# Side-chain replacements in an antibody against a thiamine-binding domain protein

The target was a thiamine-binding protein domain-containing protein from Actinomycetota: MARLDFTVEPFHEGRPGAHVTAPVDALSERGVEVDFGAFGTSCEIDPDALPEAIADVVRAAFANGATRLTIEVAGGDGESA

The starting binder was an antibody Fv: VH: QVQLQESGPGLVKPSETLSLTCTVSGFSVSKITVHWVRQAPGKGLEWLGVIYRTGRTNYNTPFTSRLTISVDTSKNQFSLKLSSVTAADTAVYYCARNRELAFDHWGQGTLVTVSS VL: EIVLTQSPDFQSVTPKEKVTITCRASQSVNVFLHWYQQKPDQSPKLLIKHASELESGIPSRFSGSGSGTDFTLTINSLEAEDAATYYCQQSLSTPWTFGQGTKLEIK

Here is the predicted structure of the unmutated complex.
């Protein structure tokens, strides 16, 4: 499994806006569950599905008012899952 | 306008397999995600499972050995099979569309009674 | 598994009164907490999604609030047709779970 981490701006106190919740919905439609942490949203994805998952996250975030999206993608040990 | 309609046998004997369909109108089954939820008479709602757009499934833990959720694109239907049923499986069975991580459309439900 | 606990289980209320129902999650569900209304012999109906977002076609007397673990559904001026059972539901983590329900009855 690969790890996908992303952070969506702007930050809102208290309640995440649609630019945050829409990417989560897109990942859920692929059966991907997320963790919310101090440094953003994190999940694990099959490497073969990773490009399409990233595209869905990008599209959902910017369609819903994101001003900046930061993505980090990591393989397991040795860059493969 | 999305519409969902469950159908099934109404009465199933213990130890047999319960089979249900969820007929989708207004959308292709390839474009939506449907979950199955049941409610025993006088009781609360219990999530059973889902088939994702990828074809992968996820089942609630008590049902992992007995539950099969599938899709038939030619009939525009989702299906549920629950094997080895007992009286505890008597419930109204719903299919519900997931959109934005909430169930925004529900079928009318179909009662399945497990009785000898 | 995330357990959702509603309070109260049952409430008898007078029309026009403000009604508050709570839902507590055993761990954070962020804003992925939704409220449904179910009348006898009917399917559940989505009222509130994402903790506080009113679903299209739902009367404005319904509102939701909260995030994380503590959530509230409010009916600001109860009407007779609001007699029903209300459920909270979380969709952050599988298995998706429902609260046990709160039955509202008109005095």
């Amino acid at each position: 499994m690969a790890r996908l981490d992303f952070t969506v701006e702007p930050f809102h106190e208290g309640r995440p806006g649609a630019h945050v919740t829409a990417p989560v919905d897109a990942l859920s439609e692929r059966g991907v569950e997320v963790d919310f942490g101090a440094f953003g949203t994190s999940c694990e994805i099959d490497p073969d599905a990773l490009p399409e998952a990233i595209a869905d996250v990008v599209r959902a975030a910017f369609a819903n008012g994101a001003t900046r999206l930061t993505i980090e993608v990591a393989g397991g040990d040795g860059e493969s899952a | 306008q999305v519409q969902l309609q469950e159908s099934g046998p109404g009465l199933v004997k213990p130890s047999e397999t319960l089979s249900l369909t969820c007929t989708v109108s207004g959308f292709s089954v390839s474009k939506i995600t449907v979950h199955w939820v049941r409610q025993a008479p006088g009781k609360g709602l219990e999530w059973l499972g889902v088939i994702y757009r990828t074809g992968r499934t996820n089942y609630n833990t008590p049902f992992t050995s007995r539950l099969t959720i599938s899709v038939d694109t030619s009939k525009n239907q989702f299906s549920l099979k629950l094997s080895s049923v007992t009286a505890a499986d008597t419930a109204v069975y719903y299919c519900a569309r997931n959109r934005e991580l909430a169930f925004d459309h529900w079928g009318q439900g179909t009662l399945v009674t497990v009785s000898s | 598994e995330i357990v959702l606990t509603q309070s109260p289980d049952f409430q008898s209320v007078t029309p026009k009164e403000k009604v508050t129902i709570t839902c507590r999650a055993s761990q954070s569900v962020n804003v992925f907490l939704h409220w449904y209304q179910q009348k006898p012999d009917q399917s559940p109906k989505l009222l509130i999604k994402h903790a506080s977002e009113l679903e299209s076609g739902i009367p404005s007397r319904f509102s939701g609030s909260g995030s994380g673990t503590d959530f509230t559904l409010t009916i600001n001026s109860l009407e007779a047709e609001d007699a029903a059972t209300y459920y909270c539901q979380q969709s952050l983590s599988t298995p998706w779970t429902f609260g046990q329900g709160t039955k509202l009855e008109i005095k």

The site combined the target's helical residues Thr21, Val24, Asp25, Ser28, Glu29, Arg30 and Asp56 with loop residues including Pro16, Gly31, Glu33, Val34, Asp35 and Phe36. Antibody residues are marked heavy or light, and numbering is sequential along each chain. All structures and binding effects here were computed, not measured, so read them as predictions.

## 1. Heavy Tyr52His/light Asn30Asp

Heavy Tyr52, in CDR-H2, lay against target Arg30 and Gly31, while light Asn30, in CDR-L1, touched target Phe36. Replacing both was predicted to hurt binding severely. The variant could not be placed reliably on the target, and either replacement could have been responsible.

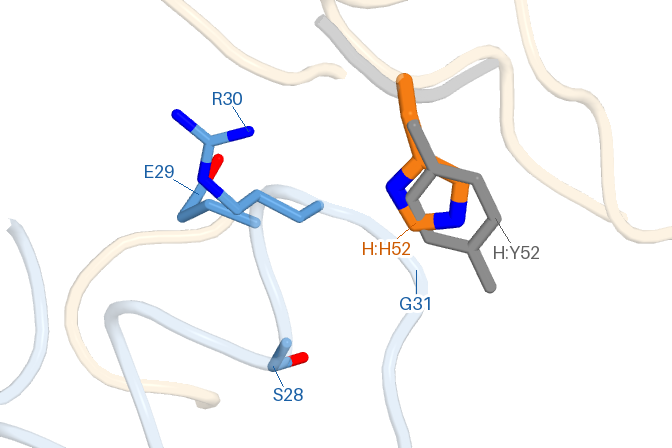
Heavy Tyr52His is overlaid on the earlier pose near target Arg30 and Gly31, with the old side chain gray, the new one orange and target residues blue. Here and below, any dashes link polar atoms that lie close in one sampled model; some don't hold up in repeat predictions, and the text doesn't count them.

## 2. Heavy Arg99Ala/light Asn30Ile

Heavy Arg99, in CDR-H3, only grazed target Asp25, and light Asn30 rested on target Phe36. Modelling placed this pair far below the starting design, with no dependable binding geometry. Losing a positive charge near an acidic helix may have mattered, but the sparse original contacts did not explain the drop.

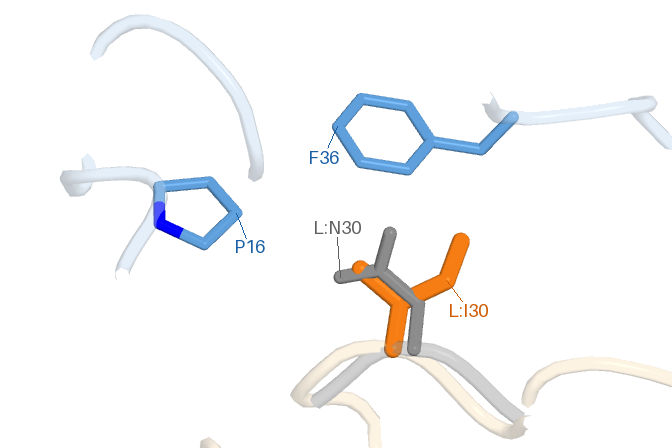
Light Asn30Ile is shown with target Pro16 and Phe36.

## 3. Heavy Leu101Asn

Heavy Leu101, in CDR-H3, nestled against target Val24, Asp25 and Ser28, with a backbone hydrogen bond to that aspartate. The variant was expected to bind less avidly than the starting design.

The asparagine hydrogen-bonded to target Asp25 and Ser28, and light His50 gained a bond to target Asp25. However, the contact with target Val24 disappeared, as did hydrogen bonds from heavy Thr33 and Asn98 to target Glu29 and from the heavy Glu100 backbone to target Asp25. The gains apparently did not repay these losses.

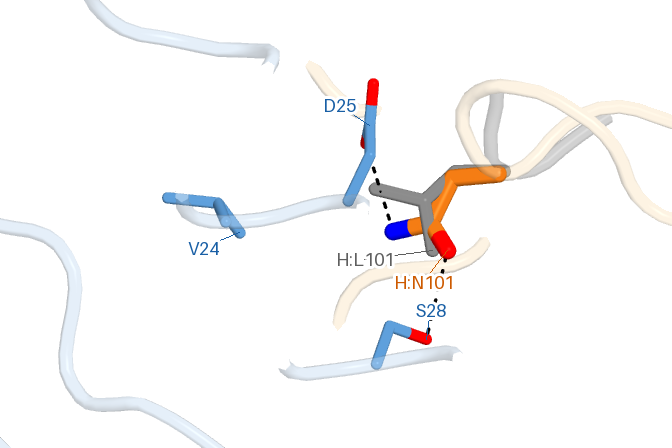
Heavy Leu101Asn is shown with target Val24, Asp25 and Ser28.

## 4. Heavy Asn98Pro/light Asn30Asp

Heavy Asn98, in CDR-H3, hydrogen-bonded to target Glu29, and light Asn30 touched target Phe36. The change was predicted to be roughly neutral for binding and was not kept.

Proline, which cannot donate a hydrogen bond, only brushed target Glu29, while the aspartate stayed against target Phe36. Unless their effects cancelled, both were tolerated, pointing to heavy Tyr52His as the likelier problem in variant 1.

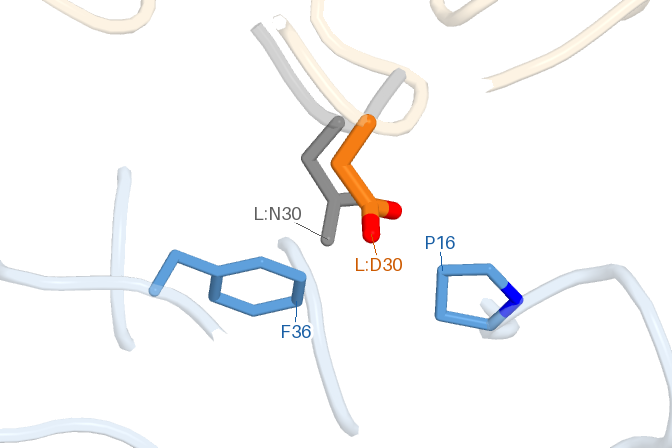
Light Asn30Asp is shown with target Pro16 and Phe36.

## 5. Heavy Tyr52Ile

Isoleucine replaced the aromatic ring lying against target Arg30 and Gly31. The prediction put this variant far below the starting design, and no credible complex emerged. A branched aliphatic group probably could not reproduce the ring's flat fit against the arginine and neighboring backbone.

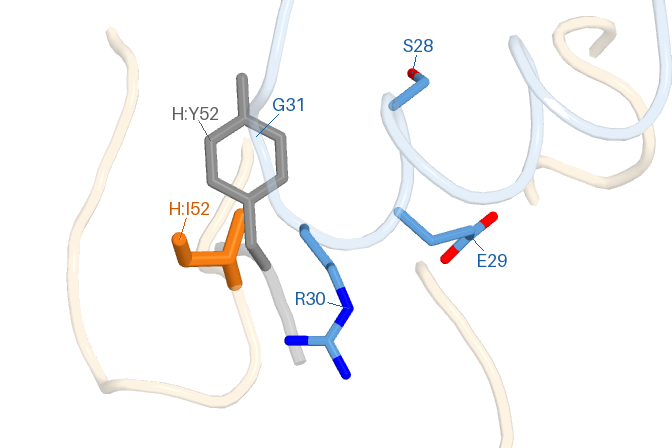
Heavy Tyr52Ile is overlaid on the earlier pose near target Arg30 and Gly31.

## 6. Light Asn30Asp/Phe32Val

Both CDR-L1 residues touched target Phe36, and light Phe32 also covered target Thr21 and Val24. The variant was expected to bind far less avidly than the starting design. Its position on the target was uncertain. Since the aspartate had seemed tolerable in variant 4, the likelier cause was valine being too small to span this largely nonpolar patch.

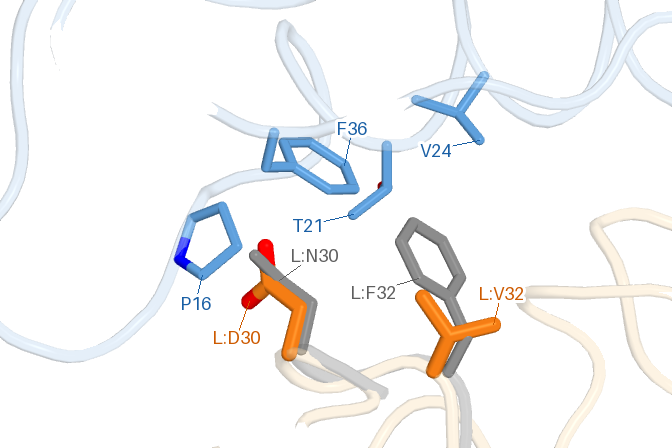
Light Asn30Asp/Phe32Val is overlaid on the earlier pose near target Thr21, Val24 and Phe36.

## 7. Heavy Leu101Asn/light Ser93Arg

Heavy Leu101 sat against target Val24, Asp25 and Ser28, whereas light Ser93, in CDR-L3, scarcely reached target Glu33. The change was predicted to help binding, and both replacements were carried forward.

Heavy Asn101 brought the same gains and losses as in variant 3. Light Arg93 added a salt bridge to target Asp35 and a hydrogen bond to the backbone of target Val34. Because the asparagine alone had been unfavorable, the benefit probably came from arginine reaching loop partners that serine could not.

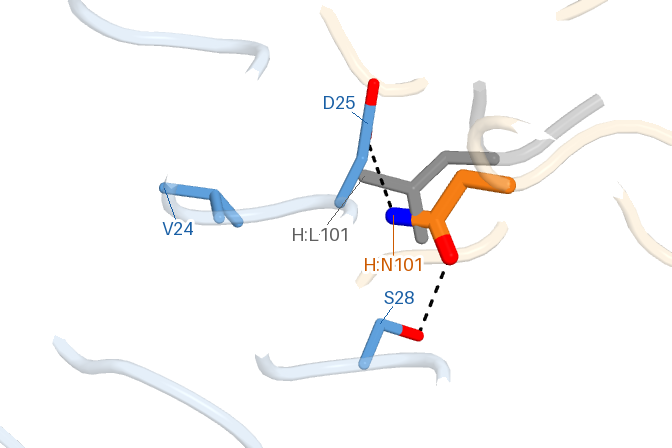
Heavy Leu101Asn is shown beside target Val24, Asp25 and Ser28.

## 8. Heavy Tyr52Leu/light Leu92Asn

Heavy Tyr52 contacted target Arg30 and Gly31, and light Leu92, in CDR-L3, leaned on target Phe36. Modelling ranked the pair far below the best design so far, now variant 7, and gave no trustworthy complex. Losing the ring again was a plausible cause, though putting a polar group beside the target's phenylalanine may have contributed.

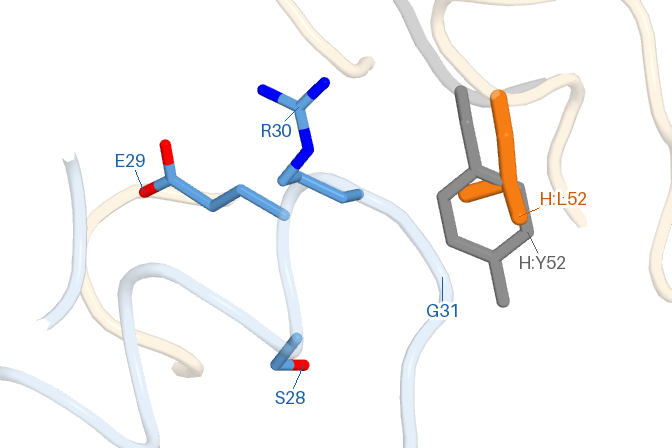
Heavy Tyr52Leu is overlaid on the earlier pose near target Arg30 and Gly31.

## 9. Heavy Asn98Asp/light Val31Ser

Heavy Asn98 now only skimmed target Glu29, while light Val31, in CDR-L1, rested on target Pro16. The variant was expected to bind far less avidly than the best design so far. Its contacts could not be assigned reliably. Repulsion from target Glu29, lost nonpolar contact with target Pro16, or both could have been responsible.

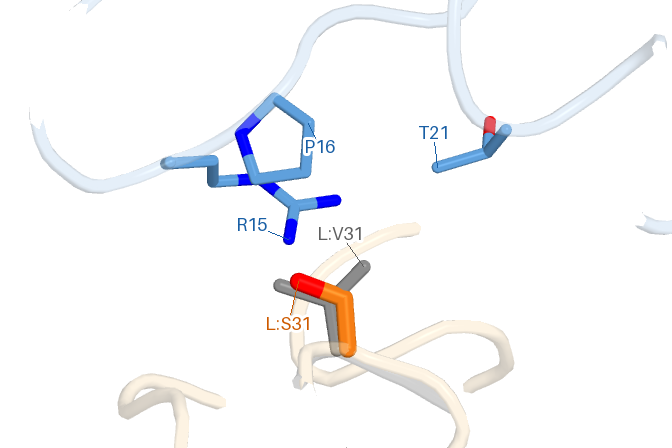
Light Val31Ser is overlaid on the earlier pose near target Arg15, Pro16 and Thr21.

## 10. Heavy Arg53Lys/light Thr94Arg

Heavy Arg53, in CDR-H2, sat near the similarly charged target Arg30. Light Thr94, in CDR-L3, hydrogen-bonded to target Glu33 through both backbone and side chain. The change was predicted to improve binding, and both replacements were kept.

Heavy Lys53 formed a salt bridge with target Glu29. Light Arg94 retained the backbone bond to target Glu33, added a salt bridge to it and hydrogen-bonded to the backbone of target Gly31. Better charge pairing was the likely reason, although neither replacement was tested alone.

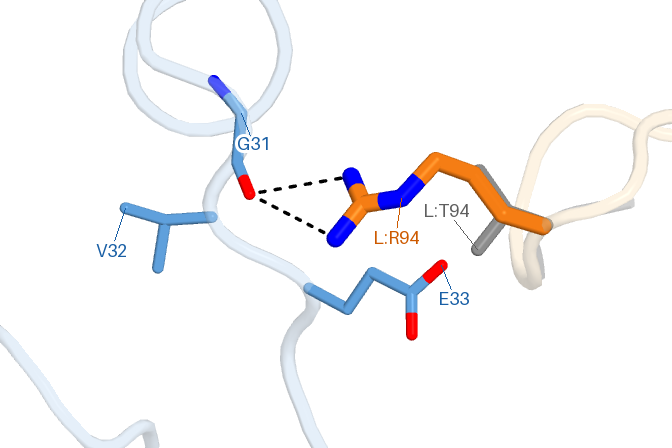
Light Thr94Arg is shown with target Gly31, Val32 and Glu33.

## 11. Heavy Asn98Lys/light His50Thr

Heavy Asn98 made marginal contact with target Glu29, and light His50, in CDR-L2, hydrogen-bonded to target Asp25. The calculation placed this variant below the best design so far.

The lysine formed salt bridges with target Asp25 and Glu29, and heavy Thr33 and Glu100 regained their hydrogen bonds. However, light Thr50 touched target Thr21 in place of Asp25, and heavy Asn101 traded its bonds to target Asp25 and Ser28 for one to the target Thr21 backbone. Disrupting that network may have outweighed the added charge pairing.

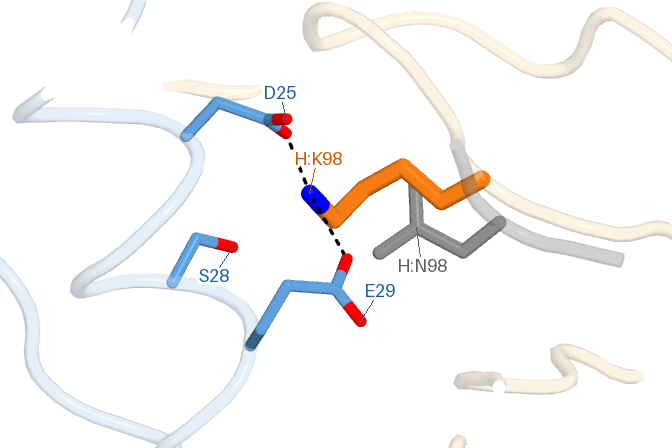
Heavy Asn98Lys is shown with target Asp25, Ser28 and Glu29.

## 12. Heavy Asn98Gln

This replacement added one methylene to the amide side chain that just reached target Glu29. The variant was expected to bind more avidly than the best design so far and took its place.

Glutamine hydrogen-bonded to target Ser28 and settled against target Glu29. Heavy Thr54 also regained contact with target Arg30, although heavy Lys53 now lay near that positive charge. The extra length probably let the amide engage the helix while preserving neighboring bonds.

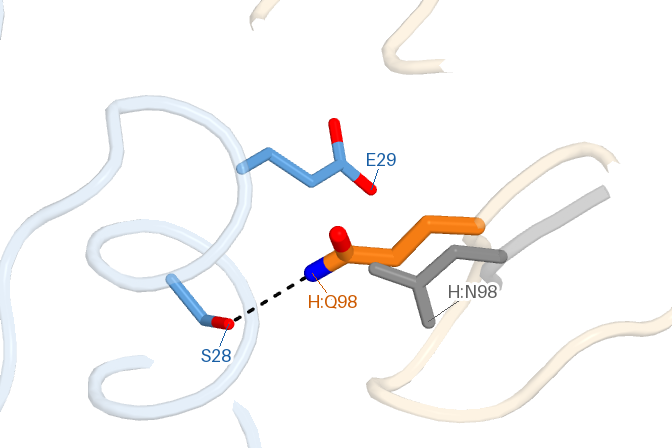
Heavy Asn98Gln is shown with target Ser28 and Glu29.

## 13. Light Val31Gly/Phe32Ser

Light Val31 touched target Pro16, and light Phe32 spanned target Thr21, Val24 and Phe36. The change was predicted to weaken binding greatly, and no convincing arrangement was found. As in variant 6, removing nonpolar bulk from CDR-L1 probably left this patch poorly covered. Glycine may also have loosened the loop.

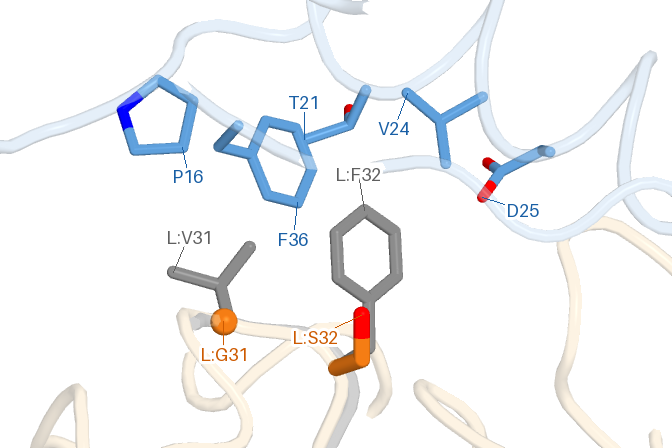
Light Val31Gly/Phe32Ser is overlaid on the earlier pose near target Pro16, Thr21, Val24 and Phe36.

## 14. Heavy Lys53Pro/light Arg94Gln

Heavy Lys53 by now formed salt bridges with target Glu29 and Asp56, while light Arg94 engaged target Glu33 and Gly31. Modelling put the variant below the best design so far.

Proline hardly reached target Glu29, and glutamine kept only the backbone bond to target Glu33. A new contact between heavy Tyr52 and target Glu29 apparently could not make up for the lost salt bridges.

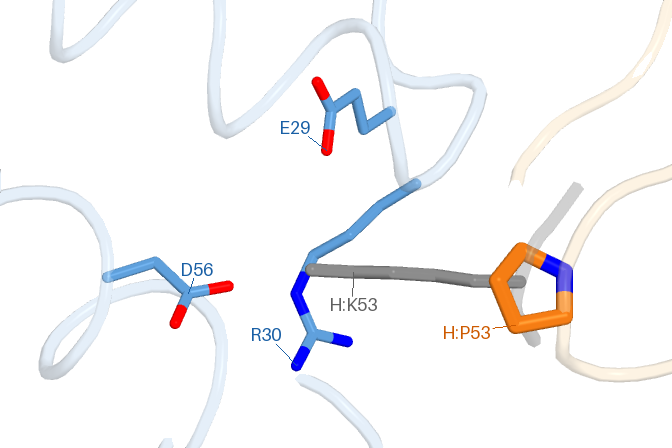
Heavy Lys53Pro is shown with target Glu29, Arg30 and Asp56.

## 15. Heavy Lys53Tyr/Gln98Asp

Heavy Lys53 paired with target Glu29 and Asp56, and heavy Gln98 contacted target Ser28 and Glu29. The variant was expected to bind far less avidly than the best design so far.

Tyrosine lay against target Glu29 and Arg30 without the salt bridges, while aspartate lost the bond to target Ser28 and brought negative charge beside target Glu29. Lost attraction and added repulsion probably overwhelmed a new backbone bond from heavy Glu100 to that glutamate.

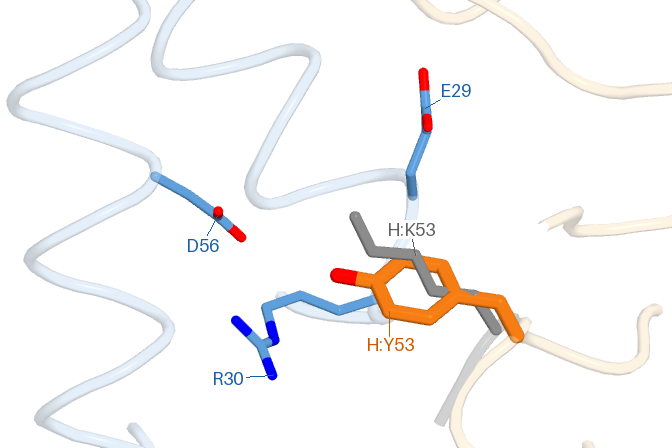
Heavy Lys53Tyr is shown with target Glu29, Arg30 and Asp56.

## The resulting design

Variant 12 was the best overall, carrying heavy Arg53Lys/Asn98Gln/Leu101Asn and light Ser93Arg/Thr94Arg. It was predicted to bind far better than the start, with a confidently modelled interface.

Its sequence was: VH: QVQLQESGPGLVKPSETLSLTCTVSGFSVSKITVHWVRQAPGKGLEWLGVIYKTGRTNYNTPFTSRLTISVDTSKNQFSLKLSSVTAADTAVYYCARQRENAFDHWGQGTLVTVSS VL: EIVLTQSPDFQSVTPKEKVTITCRASQSVNVFLHWYQQKPDQSPKLLIKHASELESGIPSRFSGSGSGTDFTLTINSLEAEDAATYYCQQSLRRPWTFGQGTKLEIK

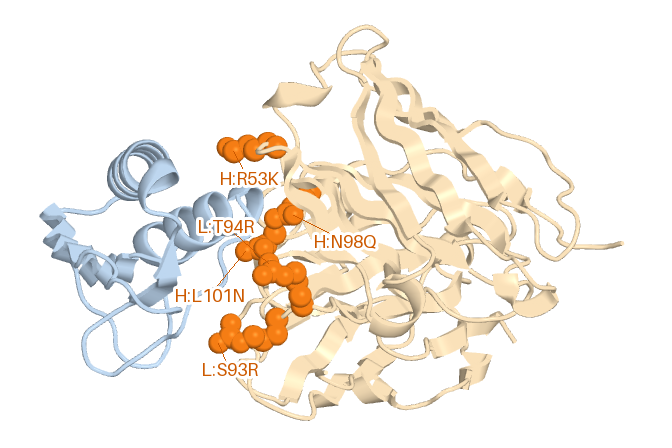
The final complex is shown with the target pale blue, the binder pale orange and side chains that differ from the start as orange spheres.

## What this target wants from a binder

The predictions favored keeping the aromatic contacts: heavy Tyr52 against target Arg30 and Gly31, and light Phe32 over target Thr21, Val24 and Phe36, flanked by nonpolar light Val31. Every variant that shrank these residues fared far worse, although only the tyrosine was replaced alone.

They also favored long, positive side chains facing the target's acids: light Arg93 at target Asp35, light Arg94 at target Glu33, and heavy Lys53 at target Glu29 and Asp56. The last two were supported only in combined changes.

At heavy position 98, neutral glutamine reaching target Ser28 did best. Heavy Asn101 and light His50 supplied hydrogen bonds to target Asp25, though that asparagine was unfavorable on its own.

The predictions argued against trimming the aromatic contacts, placing aspartate beside target Glu29, and adding salt bridges at the expense of existing hydrogen bonds.